The starting design is a 113-residue nanobody (VHH), and its target is ribonuclease P protein subunit p29 from Phlebotominae, possibly a single domain of that protein. The model cannot place this nanobody on the target with confidence, so at the outset none of its residues has a dependable contact.

Target sequence: MSSKHFICQRKGVSLDDAEMLHDLWSQYAEGFLKQHNINEDNVKSRSDLKDIVQKMELIGAKIEIKKAKCSSIVGTRGIIIMDSKNMLTLVNLAGRVIHLPKIDCVFEMSIGNLTLLVFGKFLTMRIADRCVKTYKNVLSHEL

Starting design: QVQLVESGGGLVQPGRSLRLSCAASGYTVSNYYMAWYRQAPGKQRELVASITFSGRIKYADSVKGRFTISRDNGKNTVYLQMNSLKPEDTAVYYCNVNRRDYWGQGTQVTVSS

Predicted complex (target, then binder):
């Protein structure tokens, strides 16, 4: 019974659990942007925005999938509950778990009034891509 | 930079209805836990209704069946529809985002004959 107890402690992320993660993440993300003096008035002029996004914790972020290999999940809104090297795992608004390869996805992420278009391939180990101008500038400088 | 502006309060007779509005700036209300609280004179502020970003709703037992929380994402506004008002509902009503310790002026609701 001991191994099953260990597994059960990590098993099943409800929509309630995901919403709690989102509440915490939202406070974190707002504080993080405030700490860096990022707001809707200056965000387009900030060359360091890509570096900030790369360093941000994503567990709890609310996203909307804009592009994915599986077209049936495009438009899905959900909360990221797991952020591994190559995968995002999210709970959608119906409470269903979706596993999303990072290399295959593009999503929107909102913080306050800001909306960021994020390419999942930039959230894996140094996979270069030319799709996001700000991200490409960071990657082209070989950070 | 965050502003929450409550409106729609007033003096009404028991049994009547009011709709409160909470206009938010600096937040997209559909992305956050939003709530209405109220505070009667000499009492602690208490939760009245809440709505999560996913649309899950909770009510205090004292208002269940009479009050309805909703949001209009196009107007970036959260509402509290208050029906069958009772004198016990008399309070200043506050809108709150993401459980933060930030409170505006609120809107007064007075239910009296």
């Amino acid at each position: 019974m001991s191994s099953k107890h260990f597994i059960c402690q990590r098993k099943g992320v409800s929509l309630d659990d995901a919403e709690m993660l989102h509440d915490l993440w939202s406070q974190y993300a707002e504080g993080f942007l405030k700490q860096h003096n990022i707001n809707e008035d200056n965000v387009k002029s900030r060359s360091d925005l890509k570096d900030i996004v790369q360093k941000m914790e994503l567990i709890g972020a609310k996203i909307e999938i804009k592009k994915a290999k599986c077209s049936s999940i495009v438009g899905t809104r959900g909360i990221i509950i797991m952020d591994s090297k190559n995968m995002l795992t999210l709970v959608n608004l119906a409470g269903r778990v979706i596993h999303l390869p990072k290399i295959d996805c593009v999503f929107e992420m909102s913080i306050g009034n800001l909306t960021l278009l994020v390419f999942g391939k930039f959230l894996t180990m140094r996979i270069a891509d030319r799709c996001v101008k700000t991200y490409k500038n960071v990657l082209s400088h070989e950070l | 930079q965050v502003q929450l502006v409550e409106s729609g309060g007033g003096l009404v007779q028991p049994g009547r209805s009011l709709r409160l509005s909470c206009a938010a700036s600096g937040y997209t209300v559909s992305n956050y836990y939003m709530a209405w609280y109220r505070q009667a004179p000499g009492k602690q502020r208490e939760l009245v209704a809440s709505i999560t970003f996913s649309g899950r709703i909770k009510y205090a037992d004292s208002v269940k069946g009479r009050f309805t929380i909703s949001r209009d994402n196009g107007k970036n506004t959260v509402y509290l529809q208050m029906n069958s008002l009772k004198p016990e509902d008399t309070a200043v009503y506050y809108c709150n985002v993401n459980r933060r310790d930030y409170w505006g002026q609120g809107t007064q609701v007075t239910v009296s004959s």

Every effect described here rests on how a structure prediction model rates the interface, so structures and outcomes alike are computed, not measured. Residues are numbered sequentially along each chain, not by an antibody scheme. Each round edits the incumbent, the best design so far, and is compared with it.

## Round 1: N98K

The binder's Asn98, in CDR3, has no established target partner and becomes a longer, positively charged lysine. Computed binding goes down. The placement stays uncertain, so no contact explains the drop, and Asn98 is retained.

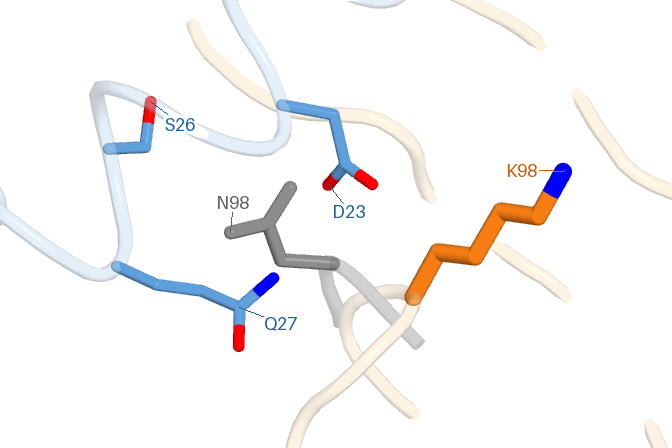
N98K is shown near target Asp23, Ser26 and Gln27, with the old side chain gray, the new one orange and the target's residues blue. In every panel, a dashed line is a polar contact in that particular model; a bond that most other predictions lack is treated as absent in the text.

## Round 2: F53Y

This edit adds a hydroxyl to the ring of the binder's Phe53, a CDR2 residue whose contacts are unresolved. Computed binding goes down, and the incumbent stands. A hydroxyl adds length and needs a hydrogen-bond partner if buried, but the model is too unsure to show whether either matters.

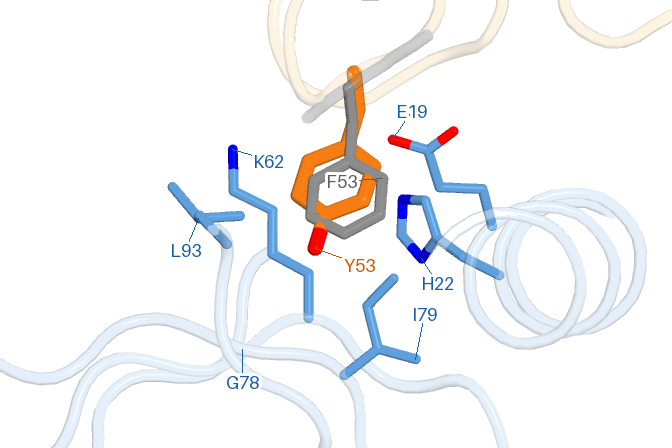
F53Y is shown with target Glu19, His22, Lys62, Ile79 and Leu93.

## Round 3: Y32G, Y33V, T52Q

Two CDR1 tyrosines lose their rings, while Thr52 in CDR2 becomes a longer glutamine. None of the three has a known contact. With these edits computed binding goes down, and all are dropped. Removing aromatic surface may be costly, although no single edit can be blamed.

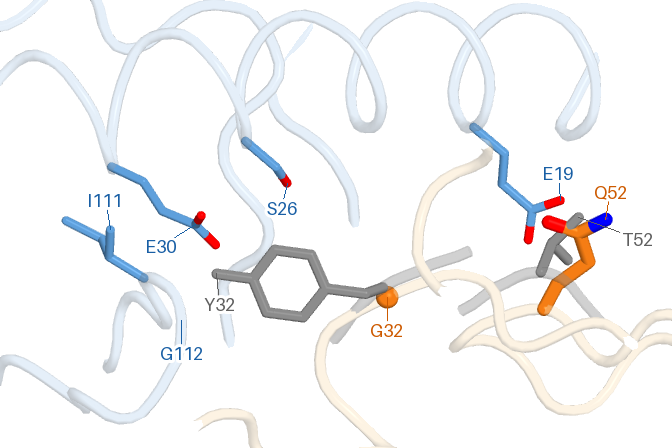
Y32G and T52Q are shown with target Glu19, Ser26, Glu30, Ile111 and Gly112.

## Round 4: G26D, N31V, R56D

In CDR1, Gly26 becomes acidic and Asn31 hydrophobic, and in CDR2 Arg56 reverses its charge. Their original partners are unknown. Computed binding goes down, so the set is discarded. The binder becomes considerably more negative, but without a reliable complex the loss cannot be tied to charge.

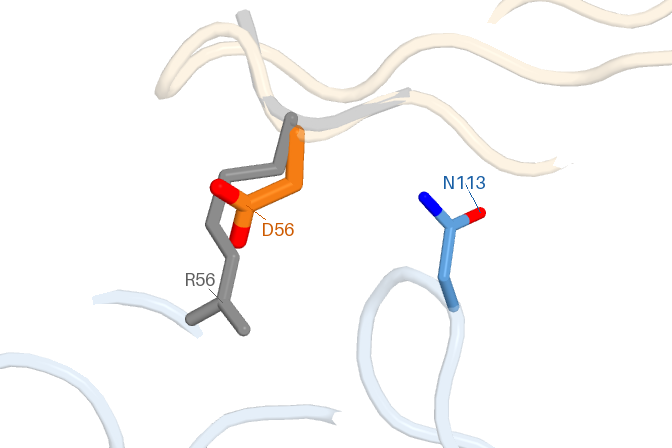
R56D is shown with target Asn113, the old binder superposed on the new pose.

## Round 5: S54Q

Ser54 in the binder's CDR2, with no defined contact, is exchanged for glutamine, which is also polar but reaches farther. The result is that computed binding goes down, and serine stays. The docking remains ambiguous and offers no explanation.

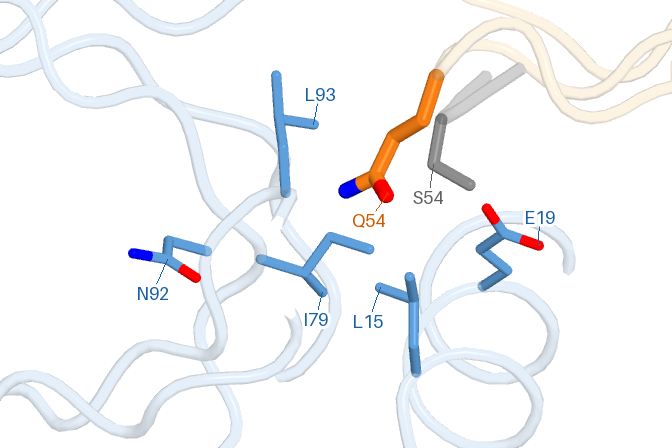
S54Q is shown with target Leu15, Glu19, Ile79, Asn92 and Leu93.

## Round 6: Y32M

Methionine replaces the binder's Tyr32, whose place against the target is undetermined. Computed binding goes down, leaving the incumbent in place. Methionine keeps hydrophobic bulk but lacks the ring and hydroxyl, as did the glycine of round 3, which suggests that one of those features is useful.

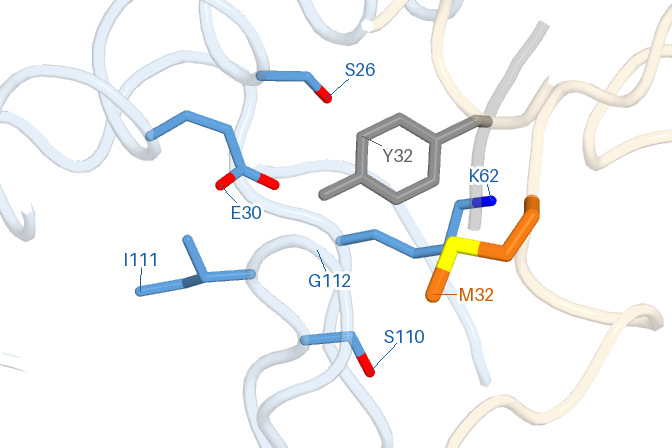
Y32M is shown with target Ser26, Glu30, Lys62, Ser110, Ile111 and Gly112.

## Round 7: Y27L

Another CDR1 tyrosine without assignable contacts, Tyr27, becomes leucine. Computed binding is about level, and the edit is not adopted. Since neither version has a trustworthy position on the target, the tie says little about what this residue could contribute.

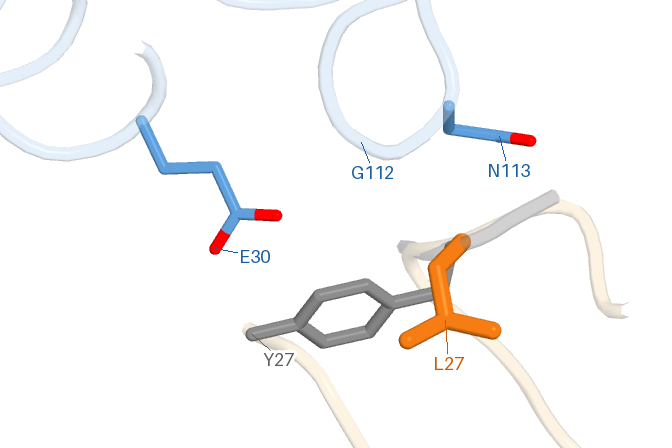
Y27L is shown with target Glu30, Gly112 and Asn113.

## Round 8: N98D

The binder's Asn98, still without a known partner, becomes aspartate, similar in shape but negative. Here computed binding goes down, and asparagine remains. No clear binding mode emerges. Both charges have now lost at this position, so its needs are probably not a simple matter of charge pairing.

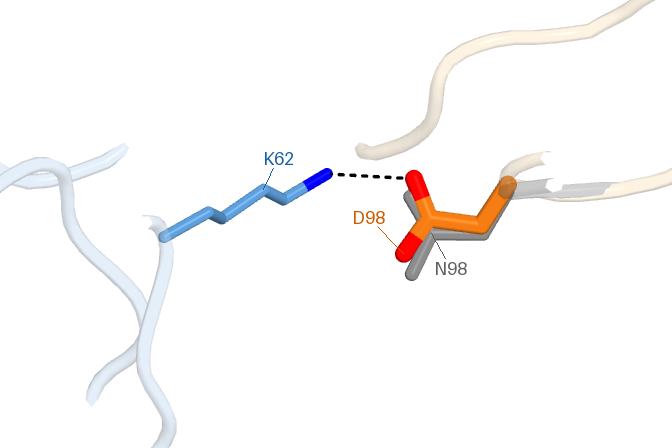
N98D is shown with target Lys62, the old binder superposed on the new pose.

## Round 9: R100G

This edit strips the side chain from Arg100 in CDR3, where no contacts can yet be read. Computed binding goes down, and the arginine is kept. The lost charge or a more flexible loop could be responsible, and the uncertain structure cannot distinguish them.

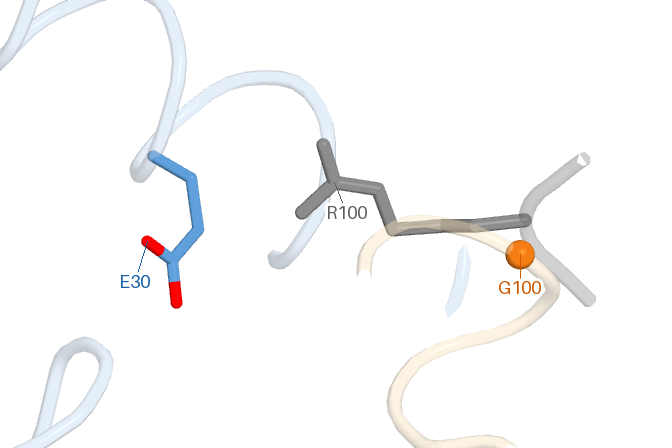
R100G is shown with target Glu30.

## Round 10: T52K

The binder's Thr52, a short, branched residue with no settled contact, gives way to lysine. Computed binding goes down and the edit is set aside. The complex is still poorly defined, though this result and the glutamine of round 3 are both compatible with a preference for a short side chain.

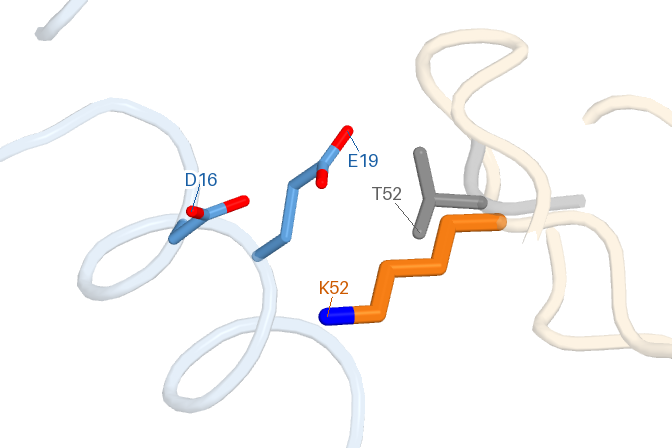
T52K is shown with target Asp16 and Glu19.

## Round 11: R56F

Phenylalanine takes the place of Arg56 in CDR2, whose partners are unresolved. Computed binding goes down, so Arg56 stays. As in round 4, a positive charge disappears from this position. That may be the cost, but there are no reliable contacts to confirm it.

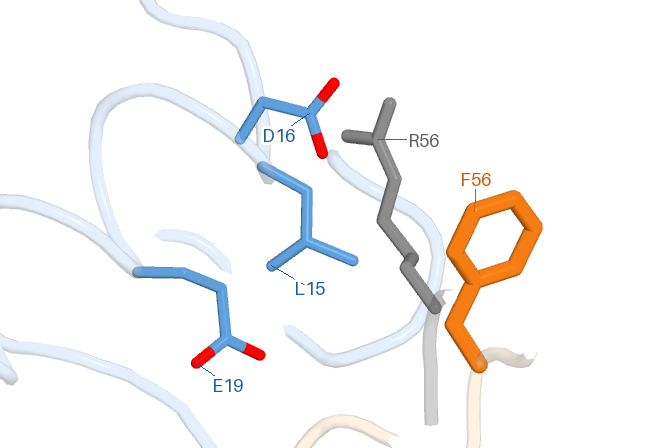
R56F is shown with target Leu15, Asp16 and Glu19.

## Round 12: G26P, Y27F, S54E

In CDR1, flexible Gly26 becomes rigid proline and Tyr27 loses its hydroxyl, while Ser54 in CDR2 becomes glutamate. None has an established contact beforehand. Computed binding goes down for the trio, which is rejected. The nanobody still has no definite placement, and the three effects cannot be separated.

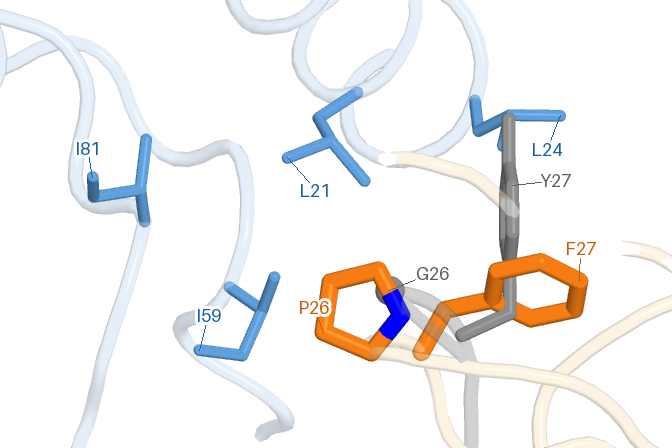
Y27F and G26P are shown with target Leu21, Leu24, Ile59 and Ile81, the old binder superposed on the new pose.

## Round 13: S54E

The glutamate is now tested alone in place of the binder's Ser54, whose contacts remain unknown. Computed binding goes down, and the starting design is still the incumbent. Again no contacts can be read. Neutral glutamine also lost here, so length is a plausible shared cause.

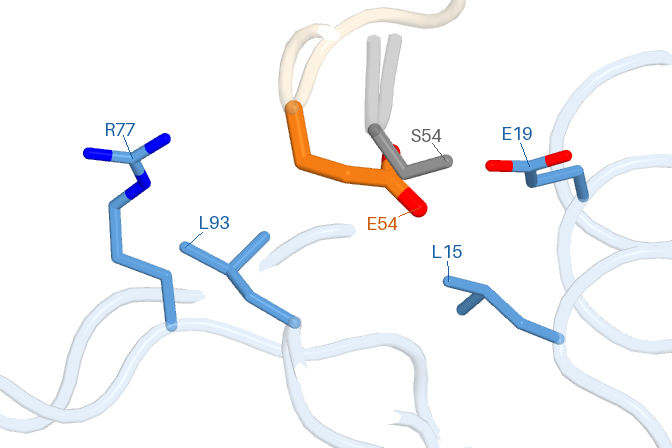
S54E is shown with target Leu15, Glu19, Arg77 and Leu93.

## Round 14: N98G

The binder's Asn98, with no identifiable partner, loses its side chain altogether. Computed binding goes up, and this design becomes the incumbent. The nanobody now has a defined position, in which Gly98 only grazes the target's helical residues Asp23 and Gln27.

So slight a contact does not explain the gain. Since glycine outperforms asparagine, and lysine and aspartate do not, the likely benefit is extra room or backbone freedom that lets CDR3 settle against the target.

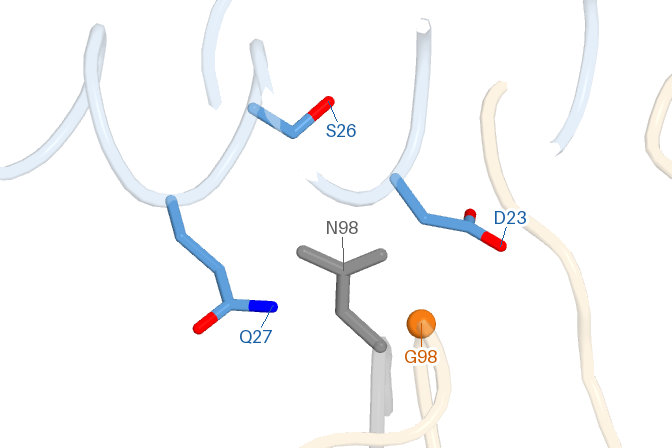
N98G is shown with target Asp23, Ser26 and Gln27.

## Round 15: F53L

Leucine replaces Phe53 in CDR2. In the incumbent, the phenylalanine lies against the target's helical Glu19 and His22, strand residues Lys62 and Ile79, and loop residue Leu93, and its backbone hydrogen-bonds to Glu19. Computed binding goes up by a large margin, and F53L is carried forward with N98G.

Leu53 keeps the packing with Glu19, His22, Ile79 and Leu93 but no longer reaches Lys62. Its backbone bond to Glu19 is gone, and the neighboring binder residue Ser54 gains one. A smaller hydrophobic side chain probably fits this patch better and lets CDR2 reseat, which agrees with the loss seen for the larger tyrosine in round 2.

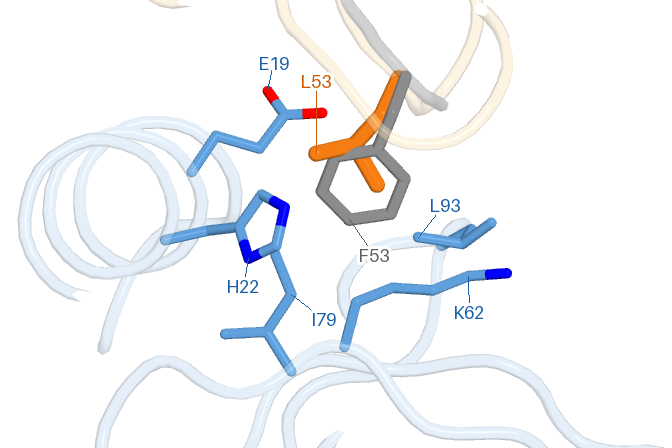
F53L is shown with target Glu19, His22, Lys62, Ile79 and Leu93.

## Round 16: Y32S, S54F, R100S

These edits touch all three CDRs. The binder's Tyr32 rests against target Ser26 and Gly112 and hydrogen-bonds to Glu30 and the Gly112 backbone. Ser54 bonds to target Glu19 through both backbone and side chain, and Arg100 lies along target Gln27 and forms a salt bridge with Glu30.

Computed binding goes down sharply, and the incumbent is unchanged. The model can no longer place the nanobody reliably. Serine is too short to stand in for tyrosine or arginine, and phenylalanine cannot supply a side-chain hydrogen bond, so several anchors probably fail together. Their individual shares are unknown.

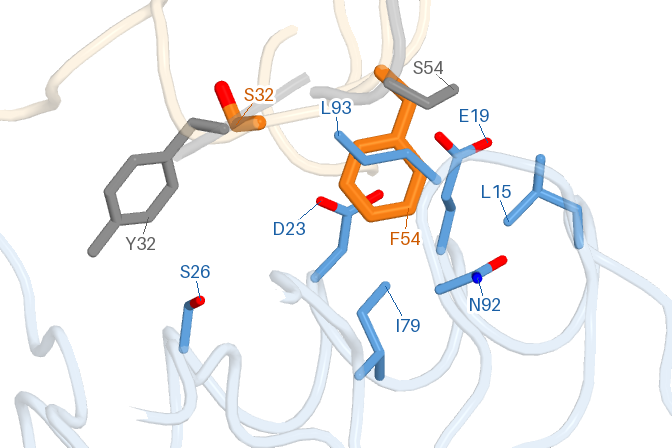
S54F and Y32S are shown with target Leu15, Glu19, Asp23, Ser26, Ile79, Asn92 and Leu93.

## Round 17: G26H, V29I, D101R

Gly26 in CDR1, which makes a backbone-to-backbone hydrogen bond with target Asn113, becomes histidine. Val29 in CDR1 becomes isoleucine and Asp101 in CDR3 becomes arginine, and neither original residue touches the target consistently. Computed binding goes up, and all three edits join the incumbent.

His26 gives up the Asn113 bond for one to target Glu40, while Ile29 has no steady contact. Arg101 lies across target Ser26 and Gln27, hydrogen-bonds to the Asp23 backbone and forms a salt bridge with Glu30. The binder's Arg100 loses its Gln27 and Glu30 contacts, and Tyr32 loses its bond to Glu30. New packing joins binder Tyr27 to target Gly112, Tyr32 to His22, and Arg99 to Asp23.

Exchanging a negative charge for a positive one beside an acidic helical face is a plausible source of the gain, but no variant isolates it from the two CDR1 edits.

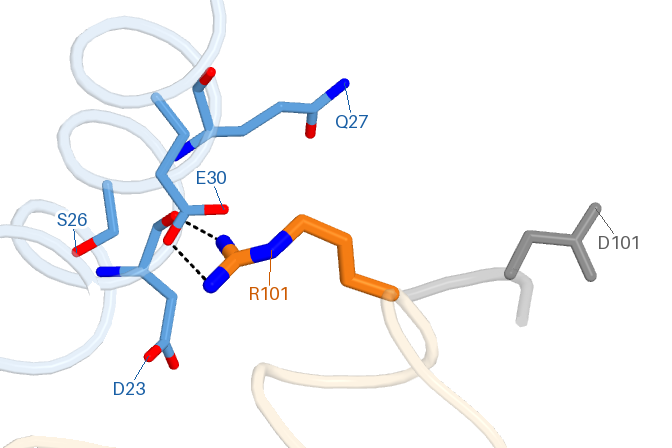
D101R is shown with target Asp23, Ser26, Gln27 and Glu30, the old binder superposed on the new pose.

## Round 18: S54R

Arginine replaces the binder's Ser54, which touches target Leu93 and hydrogen-bonds to Glu19 through its backbone and hydroxyl. Computed binding goes down steeply, and serine is retained.

Arg54 keeps the backbone bond, forms salt bridges with target Asp16 and Glu19, and lies against Leu15 and Glu19. The binder's Asn31 also gains packing with target Lys62. However, positions 53 and 54 both lose contact with Leu93. The long side chain probably disturbs the close fit of CDR2, at a cost the salt bridges do not repay. Size would also account for the losses with glutamine and glutamate, and it is consistent with the phenylalanine variant of round 16.

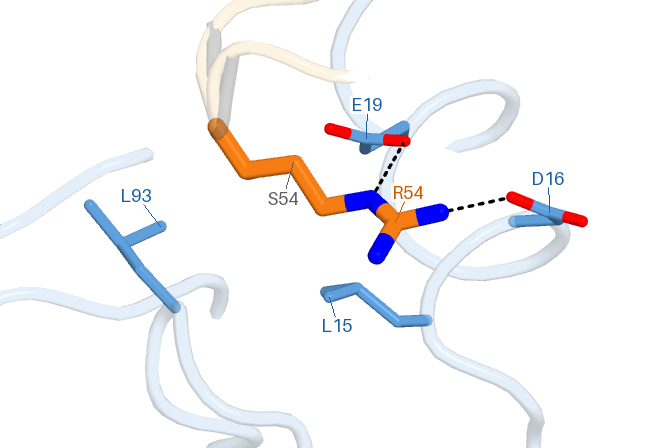
S54R is shown with target Leu15, Asp16, Glu19 and Leu93.

The best design overall is the incumbent from round 17, which carries G26H, V29I, F53L, N98G and D101R. Its computed binding is far above that of the start, and its interface is predicted with confidence.

Final design: QVQLVESGGGLVQPGRSLRLSCAASHYTISNYYMAWYRQAPGKQRELVASITLSGRIKYADSVKGRFTISRDNGKNTVYLQMNSLKPEDTAVYYCNVGRRRYWGQGTQVTVSS

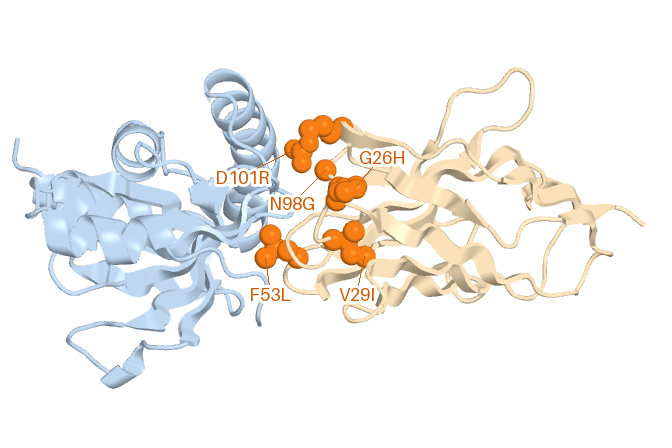
The whole final complex is shown with the target pale blue, the binder pale orange and the side chains that differ from the start as orange spheres.

For this target, the predictions favor a binder that follows the acidic helical face from Asp16 to Glu30 with well-placed positive charges. Binder Arg56 pairs with target Asp16 and Glu19, Arg99 with Asp23, and Arg101 with Glu30, which also accepts hydrogen bonds from binder Tyr27 and Tyr102. In CDR1, Tyr32 provides a broad ring against target His22, Ser26 and Gly112, and Thr28 pairs backbone to backbone with Gly112. Polar side chains complete this edge, with binder Asn31 bonding to target Lys62 and His26 to Glu40. Several of these residues were never edited alone, so their importance is inferred from their contacts.

The clearest predicted preferences concern size. Position 98 does best with glycine, and position 53 with a medium hydrophobic leucine against target Glu19, His22 and Leu93. It is flanked by the short hydroxyl side chains of Thr52 and Ser54, both bonded to Glu19. The predictions disfavor an aromatic ring at 53, a charged residue at 98, and the loss of Tyr32 or Arg56. They also disfavor long side chains at 52 and 54, even ones whose charge complements the target.